Designing an antibody against a MoaB/Mog domain protein

An aspartate on a target helix sits where both chains of the starting antibody meet it. The target is a MoaB/Mog domain-containing protein from the TACK group, and the binder is an antibody Fv. All structures and outcomes here come from computation, not experiment.

Target: MSESTRKHKTEAPTKLRFAIFTCSTSRYQQLKERGQVKDVSGDLIESALKNAGHAVSIRKIISDDRIMIEESARHVLGSPDIDAAVFCGGTGITSTDVTIETVTPLLEKTLPGFGETFRRFSYDQIGSASILSRAIAGVAKGKAFFCIPGSPDAVGLCLERLILAEAGHVVKHARE

Starting design: VH: QVQLQESGPGLVAPSQSLSITCTVSGFSLTDYNVNWVRQPPGKGLEWLGMINFEGYTEYNSALKSRLSISKDNSKSQVFLKMNSLHTDDTARYYCARQKMTRLEYWGQGTTVTVSS VL: DIVLTQSPASLSASVGETVTITCRASGNINFNLAWYQQKQGKSPQLLVYYAPILQDGVPSRFSGSGSGTQYSLKINSLQPDDFGSYYCQHKSDKPLTFGGGTKLEIK

A model of the two together, with the target as the first chain:
């Protein structure tokens, strides 16, 4: 058997249970007013994760509110049946973009390479404008946390190039 | 408003070279990738190559030895050159602006006939 | 390189019918699939990207679905303007490729 076959055995896919939080004040308000809302980016995340063999245990729309975001992250930390969380939206540089600032203090370790690699891939598409694009990953209590931009393009990039490829490895190492 | 328009020679003899210009407006070539796609009569779409916002190129591997893509950012023009033409190179040639992994805006195309 | 196989190659249908066109990839492309419509004598137009996401301005009777290696475009309640050719397309770290196309004709 080749070295490649041995590596495949040690890297066998991990099926993870995800929580998905869409951070959007406008979508949160629409949900409250209408009982439903169209969330294209959340739909893409859920579909892509399920296709990869993961489960989605929580899917929720929340506002760009520090209390809501912190409560959601702490809920994940306290839930033995959740392995990873994706916070989608609220990662820009405006005063209402608080997702990264709210989640980061709850992390035990951060993965600076996630944001760096995201901007590397984003740079290939939009050049220097990529410096405005923020994304982070980290771990706490054996769980992975991802904060990504809310646009479908940013979601697609983060899923295809980063989260689907690496989330299992991140959780595995976070528990070692 | 985003526009792309191809301009080419129309008729070209076999073994000669093809040169097509894509003139763009409504966006900067320093911000977007531009792709070349062709379509032989009655057949499907074939990707030829791309030039990215920095000027790096990628080519269809089957055609790479005959293709060259370049651009002039200040003139808002992208150029396709294909050497050693065959009659099978008869097609409608398109340029298209890429967004992420998709071709969002297309030119109207220009028909090139390779014939004696 | 990723090879995309579309089926059927051609399809006849009446106005008001619902049709489904499929695109199979030679390897896992996750959700990196776009669909284009090309009307007779016109340039291709983007309909769908990332598998299910509609381009702005595309009627909701179009829908994309699929994952992994299997993808579909569904057109509900066909209109006269929907007849033409349809192409799937992939791009990732691998070069851009198109499917062979599906010609949708009025019955």
């Amino acid at each position: 058997m080749s070295e490649s076959t041995r590596k495949h055995k040690t890297e066998a896919p991990t099926k993870l249970r995800f929580a998905i939080f869409t951070c959007s004040t406008s979508r949160y308000q629409q949900l409250k007013e209408r009982g439903q809302v169209k969330d294209v980016s959340g739909d893409l995340i859920e579909s892509a994760l399920k296709n990869a063999g993961h489960a989605v245990s929580i899917r929720k729309i929340i506002s760009d509110d520090r209390i809501m975001i912190e409560e959601s992250a702490r809920h994940v930390l306290g839930s033995p049946d959740i392995d990873a969380a994706v916070f989608c939206g609220g990662t820009g540089i405006t005063s209402t973009d608080v997702t990264i600032e709210t989640v980061t203090p709850l992390l035990e370790k951060t993965l600076p390479g996630f944001g760096e690699t995201f901007r590397r891939f984003s740079y290939d598409q939009i050049g220097s404008a990529s410096i405005l694009s923020r994304a982070i990953a980290g771990v706490a209590k054996g769980k992975a946390f991802f904060c990504i931009p809310g646009s479908p393009d940013a979601v697609g990039l983060c899923l295809e190039r980063l989260i689907l490829a690496e989330a299992g490895h991140v959780v595995k190492h976070a528990r070692e | 408003q985003v526009q792309l328009q191809e301009s080419g020679p129309g008729l070209v003899a076999p073994s000669q070279s093809l040169s097509i210009t894509c003139t763009v407006s409504g966006f900067s070539l320093t911000d977007y990738n531009v792709n070349w796609v062709r379509q032989p009569p009655g057949k499907g779409l074939e990707w030829l190559g791309m030039i990215n916002f920095e000027g790096y190129t990628e080519y269809n591997s089957a055609l790479k030895s005959r293709l060259s893509i370049s651009k002039d950012n200040s003139k808002s023009q992208v150029f396709l050159k294909m050497n050693s033409l065959h009659t099978d190179d008869t097609a409608r040639y398109y340029c298209a602006r890429q967004k992420m992994t998709r071709l969002e805006y297309w030119g109207q195309g220009t028909t090139v006939t390779v014939s004696s | 390189d990723i090879v995309l196989t579309q089926s059927p190659a051609s399809l006849s249908a009446s106005v008001g019918e619902t049709v489904t066109i499929t695109c199979r990839a030679s390897g896992n492309i996750n959700f990196n699939l776009a669909w284009y419509q090309q009307k007779q004598g016109k340039s291709p137009q983007l309909l769908v990207y990332y598998a299910p996401i509609l381009q702005d301005g595309v009627p909701s009777r179009f829908s994309g679905s699929g994952s992994g290696t299997q993808y579909s475009l569904k057109i509900n309640s066909l209109q006269p303007d929907d007849f033409g050719s349809y192409y799937c397309q992939h791009k990732s770290d691998k070069p851009l490729t198109f499917g062979g196309g599906t010609k949708l004709e009025i019955k």

Heavy and light chain residues carry the prefixes H: and L:, while target residues have none. Numbering is sequential along each chain.

That aspartate is D153, which forms a salt bridge with H:R102 and a hydrogen bond with L:Y50. Nearby, L:F31 lies against L44, A48, G156, L159 and E160, while H:F53 and H:E54 meet the stretch around Y123. Each candidate is built from and compared with the current lead, initially this design.

In the L:P52Q variant, the predicted bond with the target is much stronger. The CDR-L2 proline makes no steady contact, whereas glutamine rests on L44 and hydrogen-bonds to S47. Its reach and polar tip probably outweigh the loss of a hydrogen bond between L:S67 and N51. This becomes the current lead.

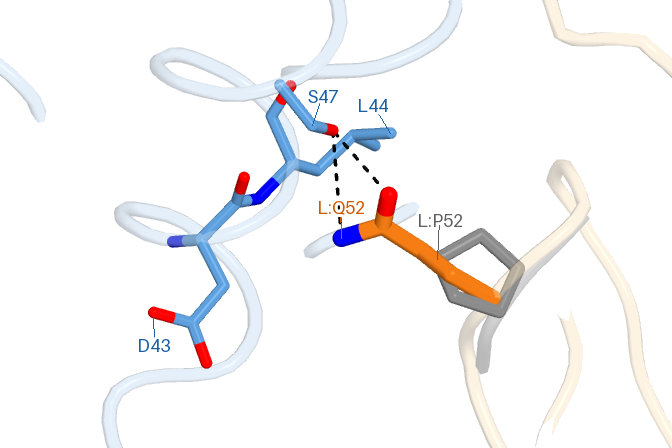
L:P52Q near D43, L44 and S47, with the old side chain gray, the new one orange and target residues blue. Only one of the repeated predictions is pictured each time, with dashes for its possible hydrogen bonds; the discussion ignores those that don't recur across predictions.

The L:F31N + L:N32K variant is expected to lose much of its affinity. The model cannot place it reliably, so its contacts are unknown. Removing the CDR-L1 ring from a largely nonpolar patch is a plausible cause, but the hydrogen bond from L:N32 to E160 is also at stake.

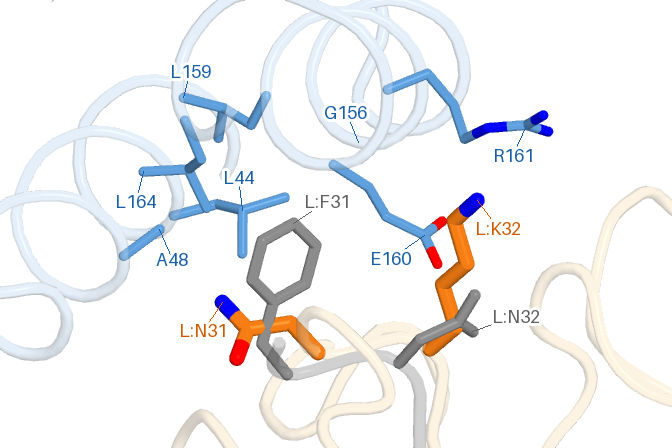
L:F31N + L:N32K overlaid on the earlier pose, near L44, A48, L159 and E160.

H:E54K + L:N32R + L:Y49L makes predicted binding far weaker. Again the pose is uncertain. The changes replace hydrogen-bond partners of Y123 and E160, along with a framework tyrosine that grazes D153. Arginine near E160 looks attractive on paper, but its own effect cannot be separated here.

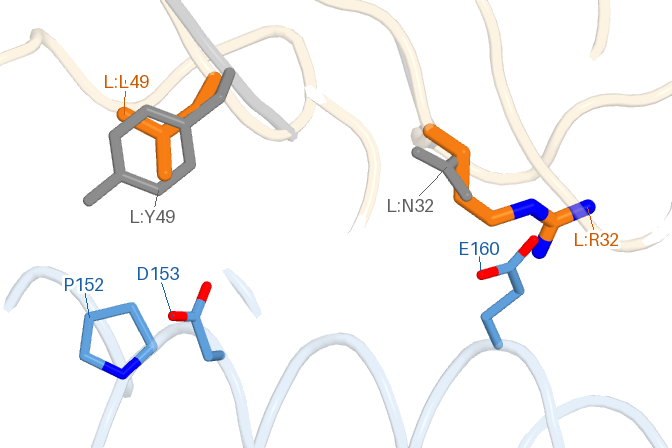
L:N32R + L:Y49L overlaid on the earlier pose, near P152, D153 and E160.

When H:M100F is applied, modelled binding should stay about the same. The CDR-H3 ring keeps methionine's contacts with Q125, D153 and L157 and adds I126, while light chain contacts come and go. Either hydrophobic side chain seems adequate, and the current lead keeps methionine.

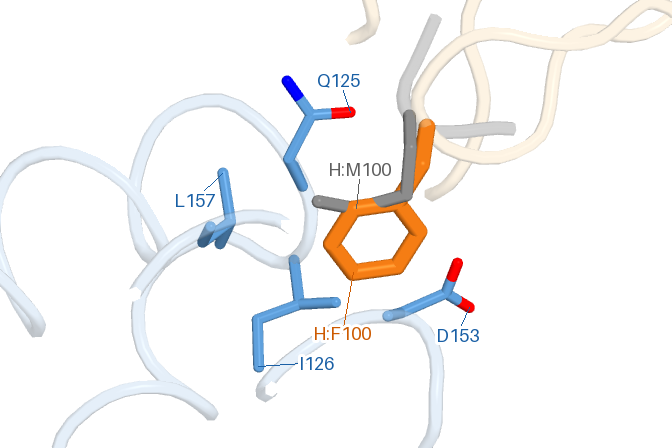
H:M100F near Q125, I126, D153 and L157.

With H:F53W, the computed affinity falls sharply. In CDR-H2, tryptophan retains Y123 and G127 and trades packing on D124 for a hydrogen bond to its backbone. However, neighboring H:E54 loses its hydrogen bond to Y123, suggesting that the larger ring disturbs the local fit.

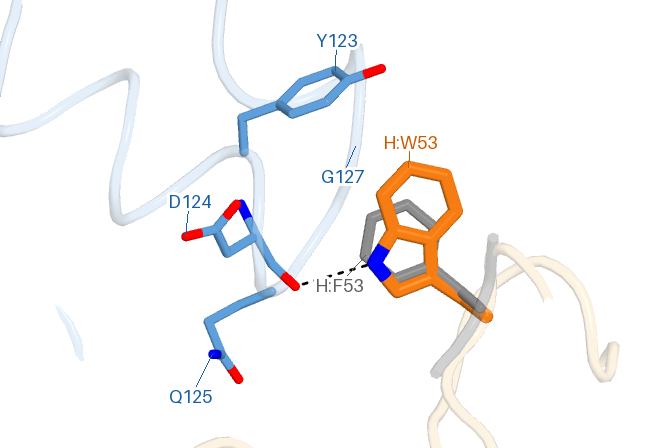
H:F53W near Y123, D124, Q125 and G127.

In the H:M100F + L:N30L + L:Q55E variant, the modelled bond with the target is stronger. Leucine in CDR-L1 keeps asparagine's contact with L164 and adds E160, plausibly a better match for a nonpolar neighbor. Position L:55 makes no steady contact before or after. Since H:M100F alone is neutral, the gain probably involves the light chain changes, though neither is isolated. All three enter the current lead.

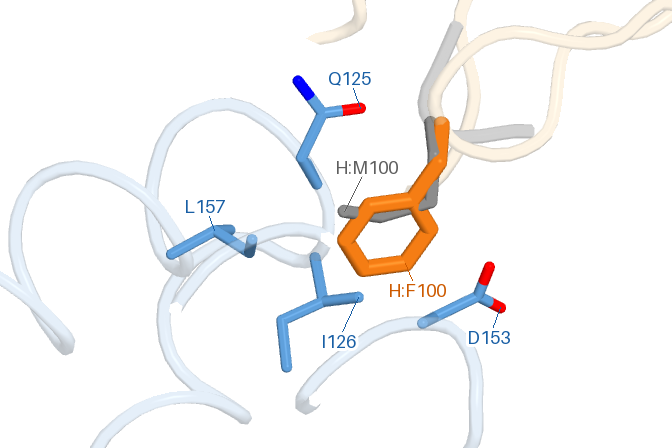
H:M100F near Q125, I126, D153 and L157.

The H:R102S + L:N32H variant is predicted to lose a great deal of affinity. No dependable pose emerges. Serine cannot replace the CDR-H3 arginine's salt bridge to D153, a likely cost, although histidine also replaces a partner of E160.

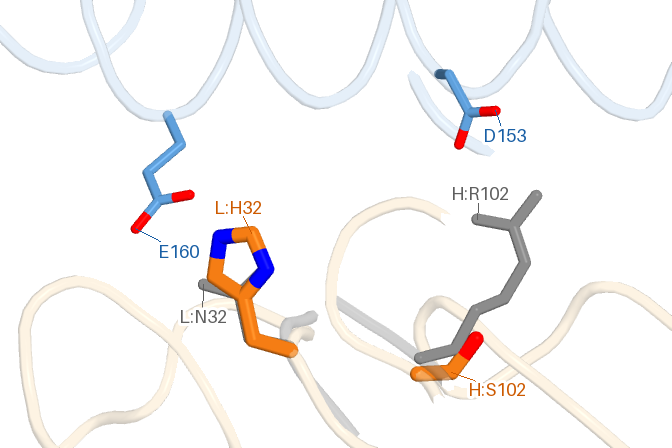
H:R102S + L:N32H overlaid on the earlier pose, near D153 and E160.

H:T101K + L:N32I makes computed binding stronger. The CDR-H3 threonine has no steady contact, but lysine forms a salt bridge with E160, despite approaching the like charge of R161. Isoleucine packs against E160 where asparagine offers a hydrogen bond, and L:D93 gains a salt bridge to R161. Pairing both target charges may explain the gain, though neither change can take sole credit. Both join the current lead.

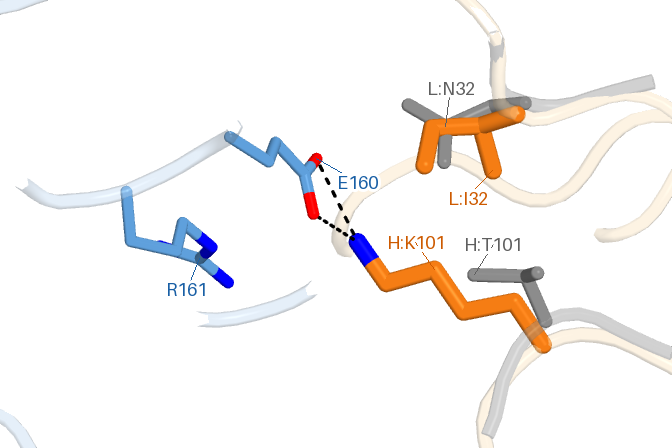
H:T101K + L:N32I near E160 and R161.

When H:F100M is applied, the predicted hold on the target should remain much as it is. Methionine lies against Q125 and D153 just as phenylalanine does, again suggesting that a ring is optional here. The current lead keeps phenylalanine.

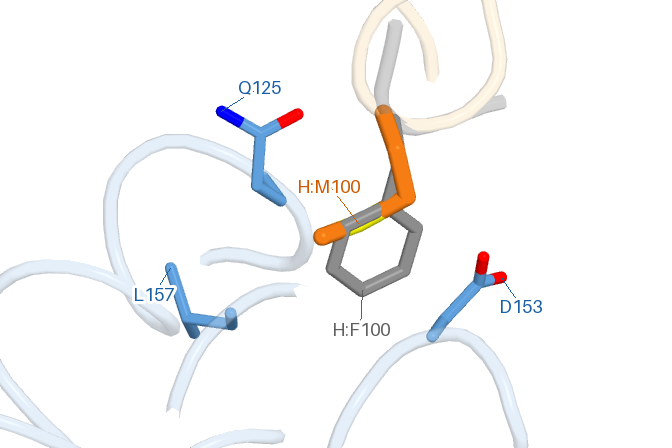
H:F100M near Q125, D153 and L157.

With H:F53E + H:K99R + L:Y50R, the expected affinity drops steeply. The pose is unresolved. Charged residues replace the rings that meet Y123 and L44, and H:F53E could bring a negative charge near D124. The original H:K99 only brushes D153, so the lost rings are the likelier cause.

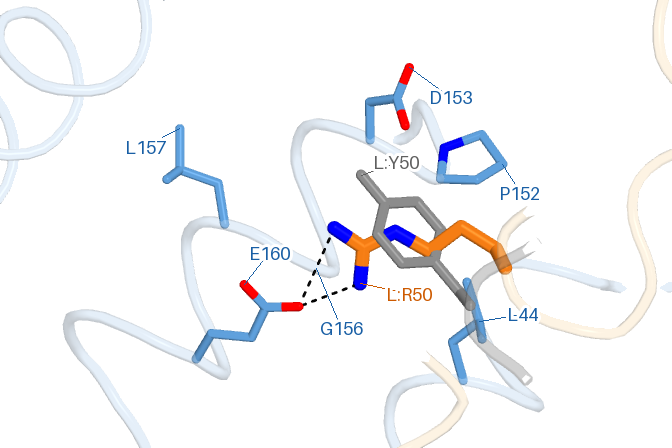
L:Y50R near L44, P152, D153 and E160.

In the L:Y50V variant, the predicted bond with the target is much weaker. Valine still touches L44 but loses both the packing and the hydrogen bond to D153, and L:F31 and L:Q52 also shed contacts. This single change suggests that CDR-L2 needs tyrosine's reach and hydroxyl to span L44 and D153.

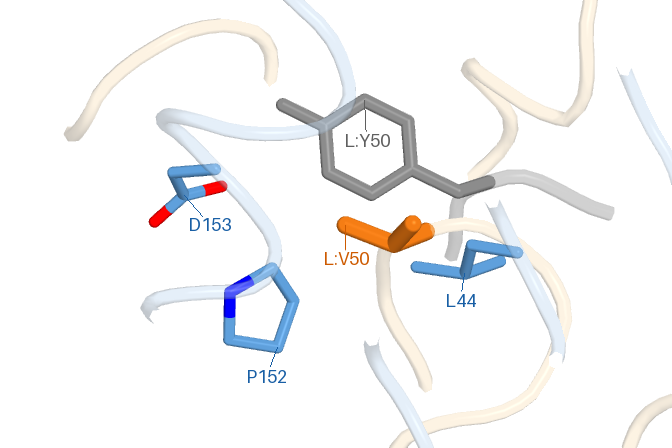
L:Y50V near L44, P152 and D153.

The H:F53Y + H:F100V + L:Y49V variant is expected to lose affinity. Tyrosine hydrogen-bonds to the backbone of Y123 and keeps G127, but gives up packing on Y123 and D124. H:V100 retains Q125 and D153, while L:V49 loses a marginal contact with P152. As with tryptophan, a backbone hydrogen bond may not repay the lost packing, though the other changes could contribute.

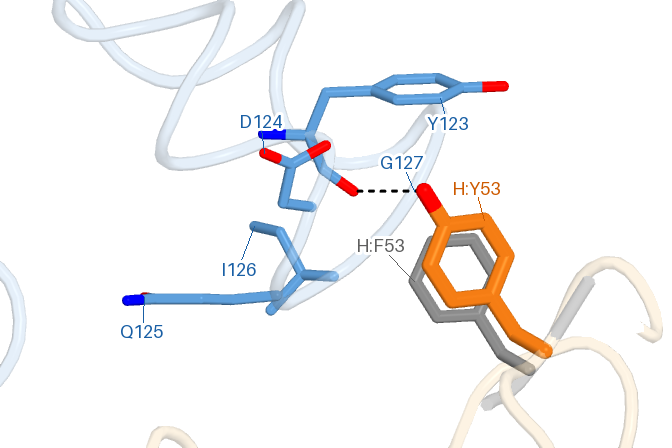
H:F53Y near Y123, D124 and G127.

L:F31Y + L:Y50N makes modelled binding weaker. L:Y31 keeps most of phenylalanine's packing and adds hydrogen bonds to the backbone of G156 and E160. L:N50, however, loses D153 and only skims L44, P152 and G156. Given the valine result, the shorter residue at L:50 is the likelier cause.

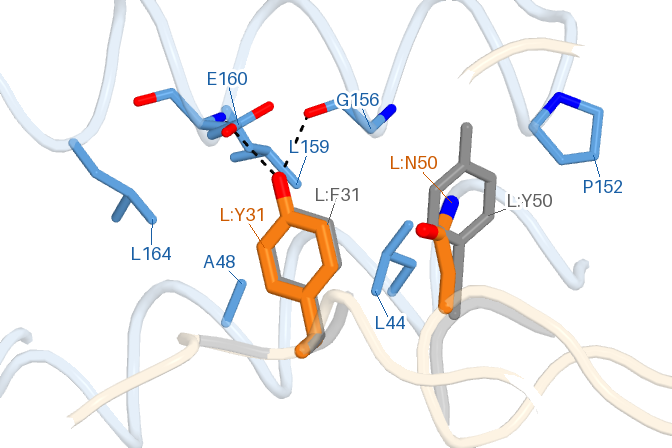
L:F31Y + L:Y50N near L44, A48, P152, G156 and E160.

When L:Y50G is applied, predicted contact with the target should weaken drastically. Glycine has no side chain to offer L44 or D153, and the model finds no convincing pose, further evidence that the tyrosine anchors the interface.

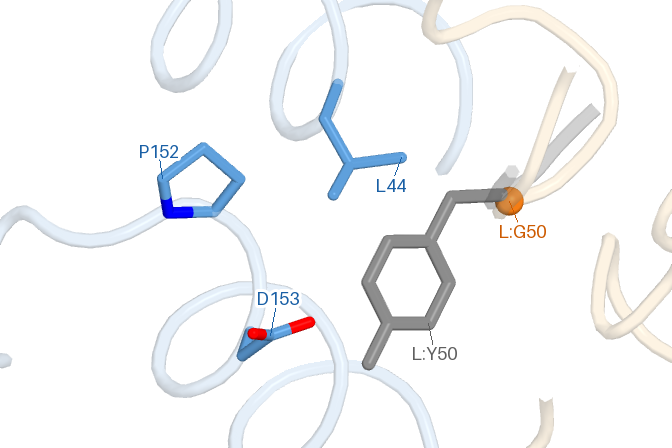
L:Y50G overlaid on the earlier pose, near L44, P152 and D153.

With L:Y50R + L:D93S, the computed affinity falls a long way. The pose is again uncertain. Arginine could in principle pair with D153, but it lacks the aromatic ring that lies on L44, and serine removes the CDR-L3 salt bridge to R161. Either loss could matter.

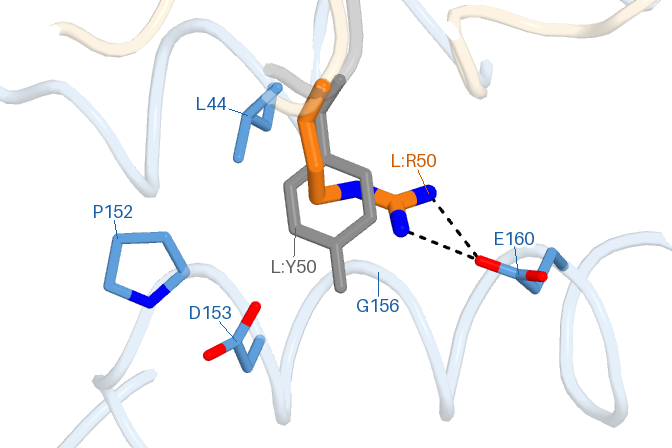
L:Y50R near L44, P152, D153 and E160.

The best design overall carries H:M100F + H:T101K + L:N30L + L:N32I + L:P52Q + L:Q55E. It has a confidently modelled interface and is predicted to bind far better than the start.

Final design: VH: QVQLQESGPGLVAPSQSLSITCTVSGFSLTDYNVNWVRQPPGKGLEWLGMINFEGYTEYNSALKSRLSISKDNSKSQVFLKMNSLHTDDTARYYCARQKFKRLEYWGQGTTVTVSS VL: DIVLTQSPASLSASVGETVTITCRASGNILFILAWYQQKQGKSPQLLVYYAQILEDGVPSRFSGSGSGTQYSLKINSLQPDDFGSYYCQHKSDKPLTFGGGTKLEIK

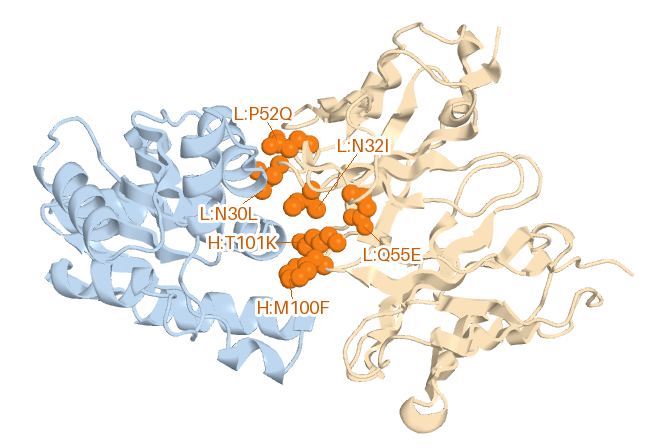
The whole final complex, with the target pale blue, the binder pale orange and side chains that differ from the start as orange spheres.

On this target, the predictions most clearly favor tyrosine at L:50 to span L44 and D153, glutamine at L:52 to reach S47, and phenylalanine at H:53 against Y123, D124 and G127. Either methionine or phenylalanine serves at H:100, beside Q125.

With less certainty, because the evidence comes from combined changes, they favor an aromatic ring at L:31 on the patch around L44, A48 and L159, and aliphatic side chains at L:30 and L:32 near L164 and E160. They also favor complementary charges: H:R102 for D153, H:K101 for E160 and L:D93 for R161.

The predictions argue against replacing L:Y50 or enlarging H:F53, even when that adds a backbone hydrogen bond. Lysine, arginine and histidine at L:32 appear only in much poorer candidates, always alongside other changes, so a positive charge for E160 is better supported at H:101.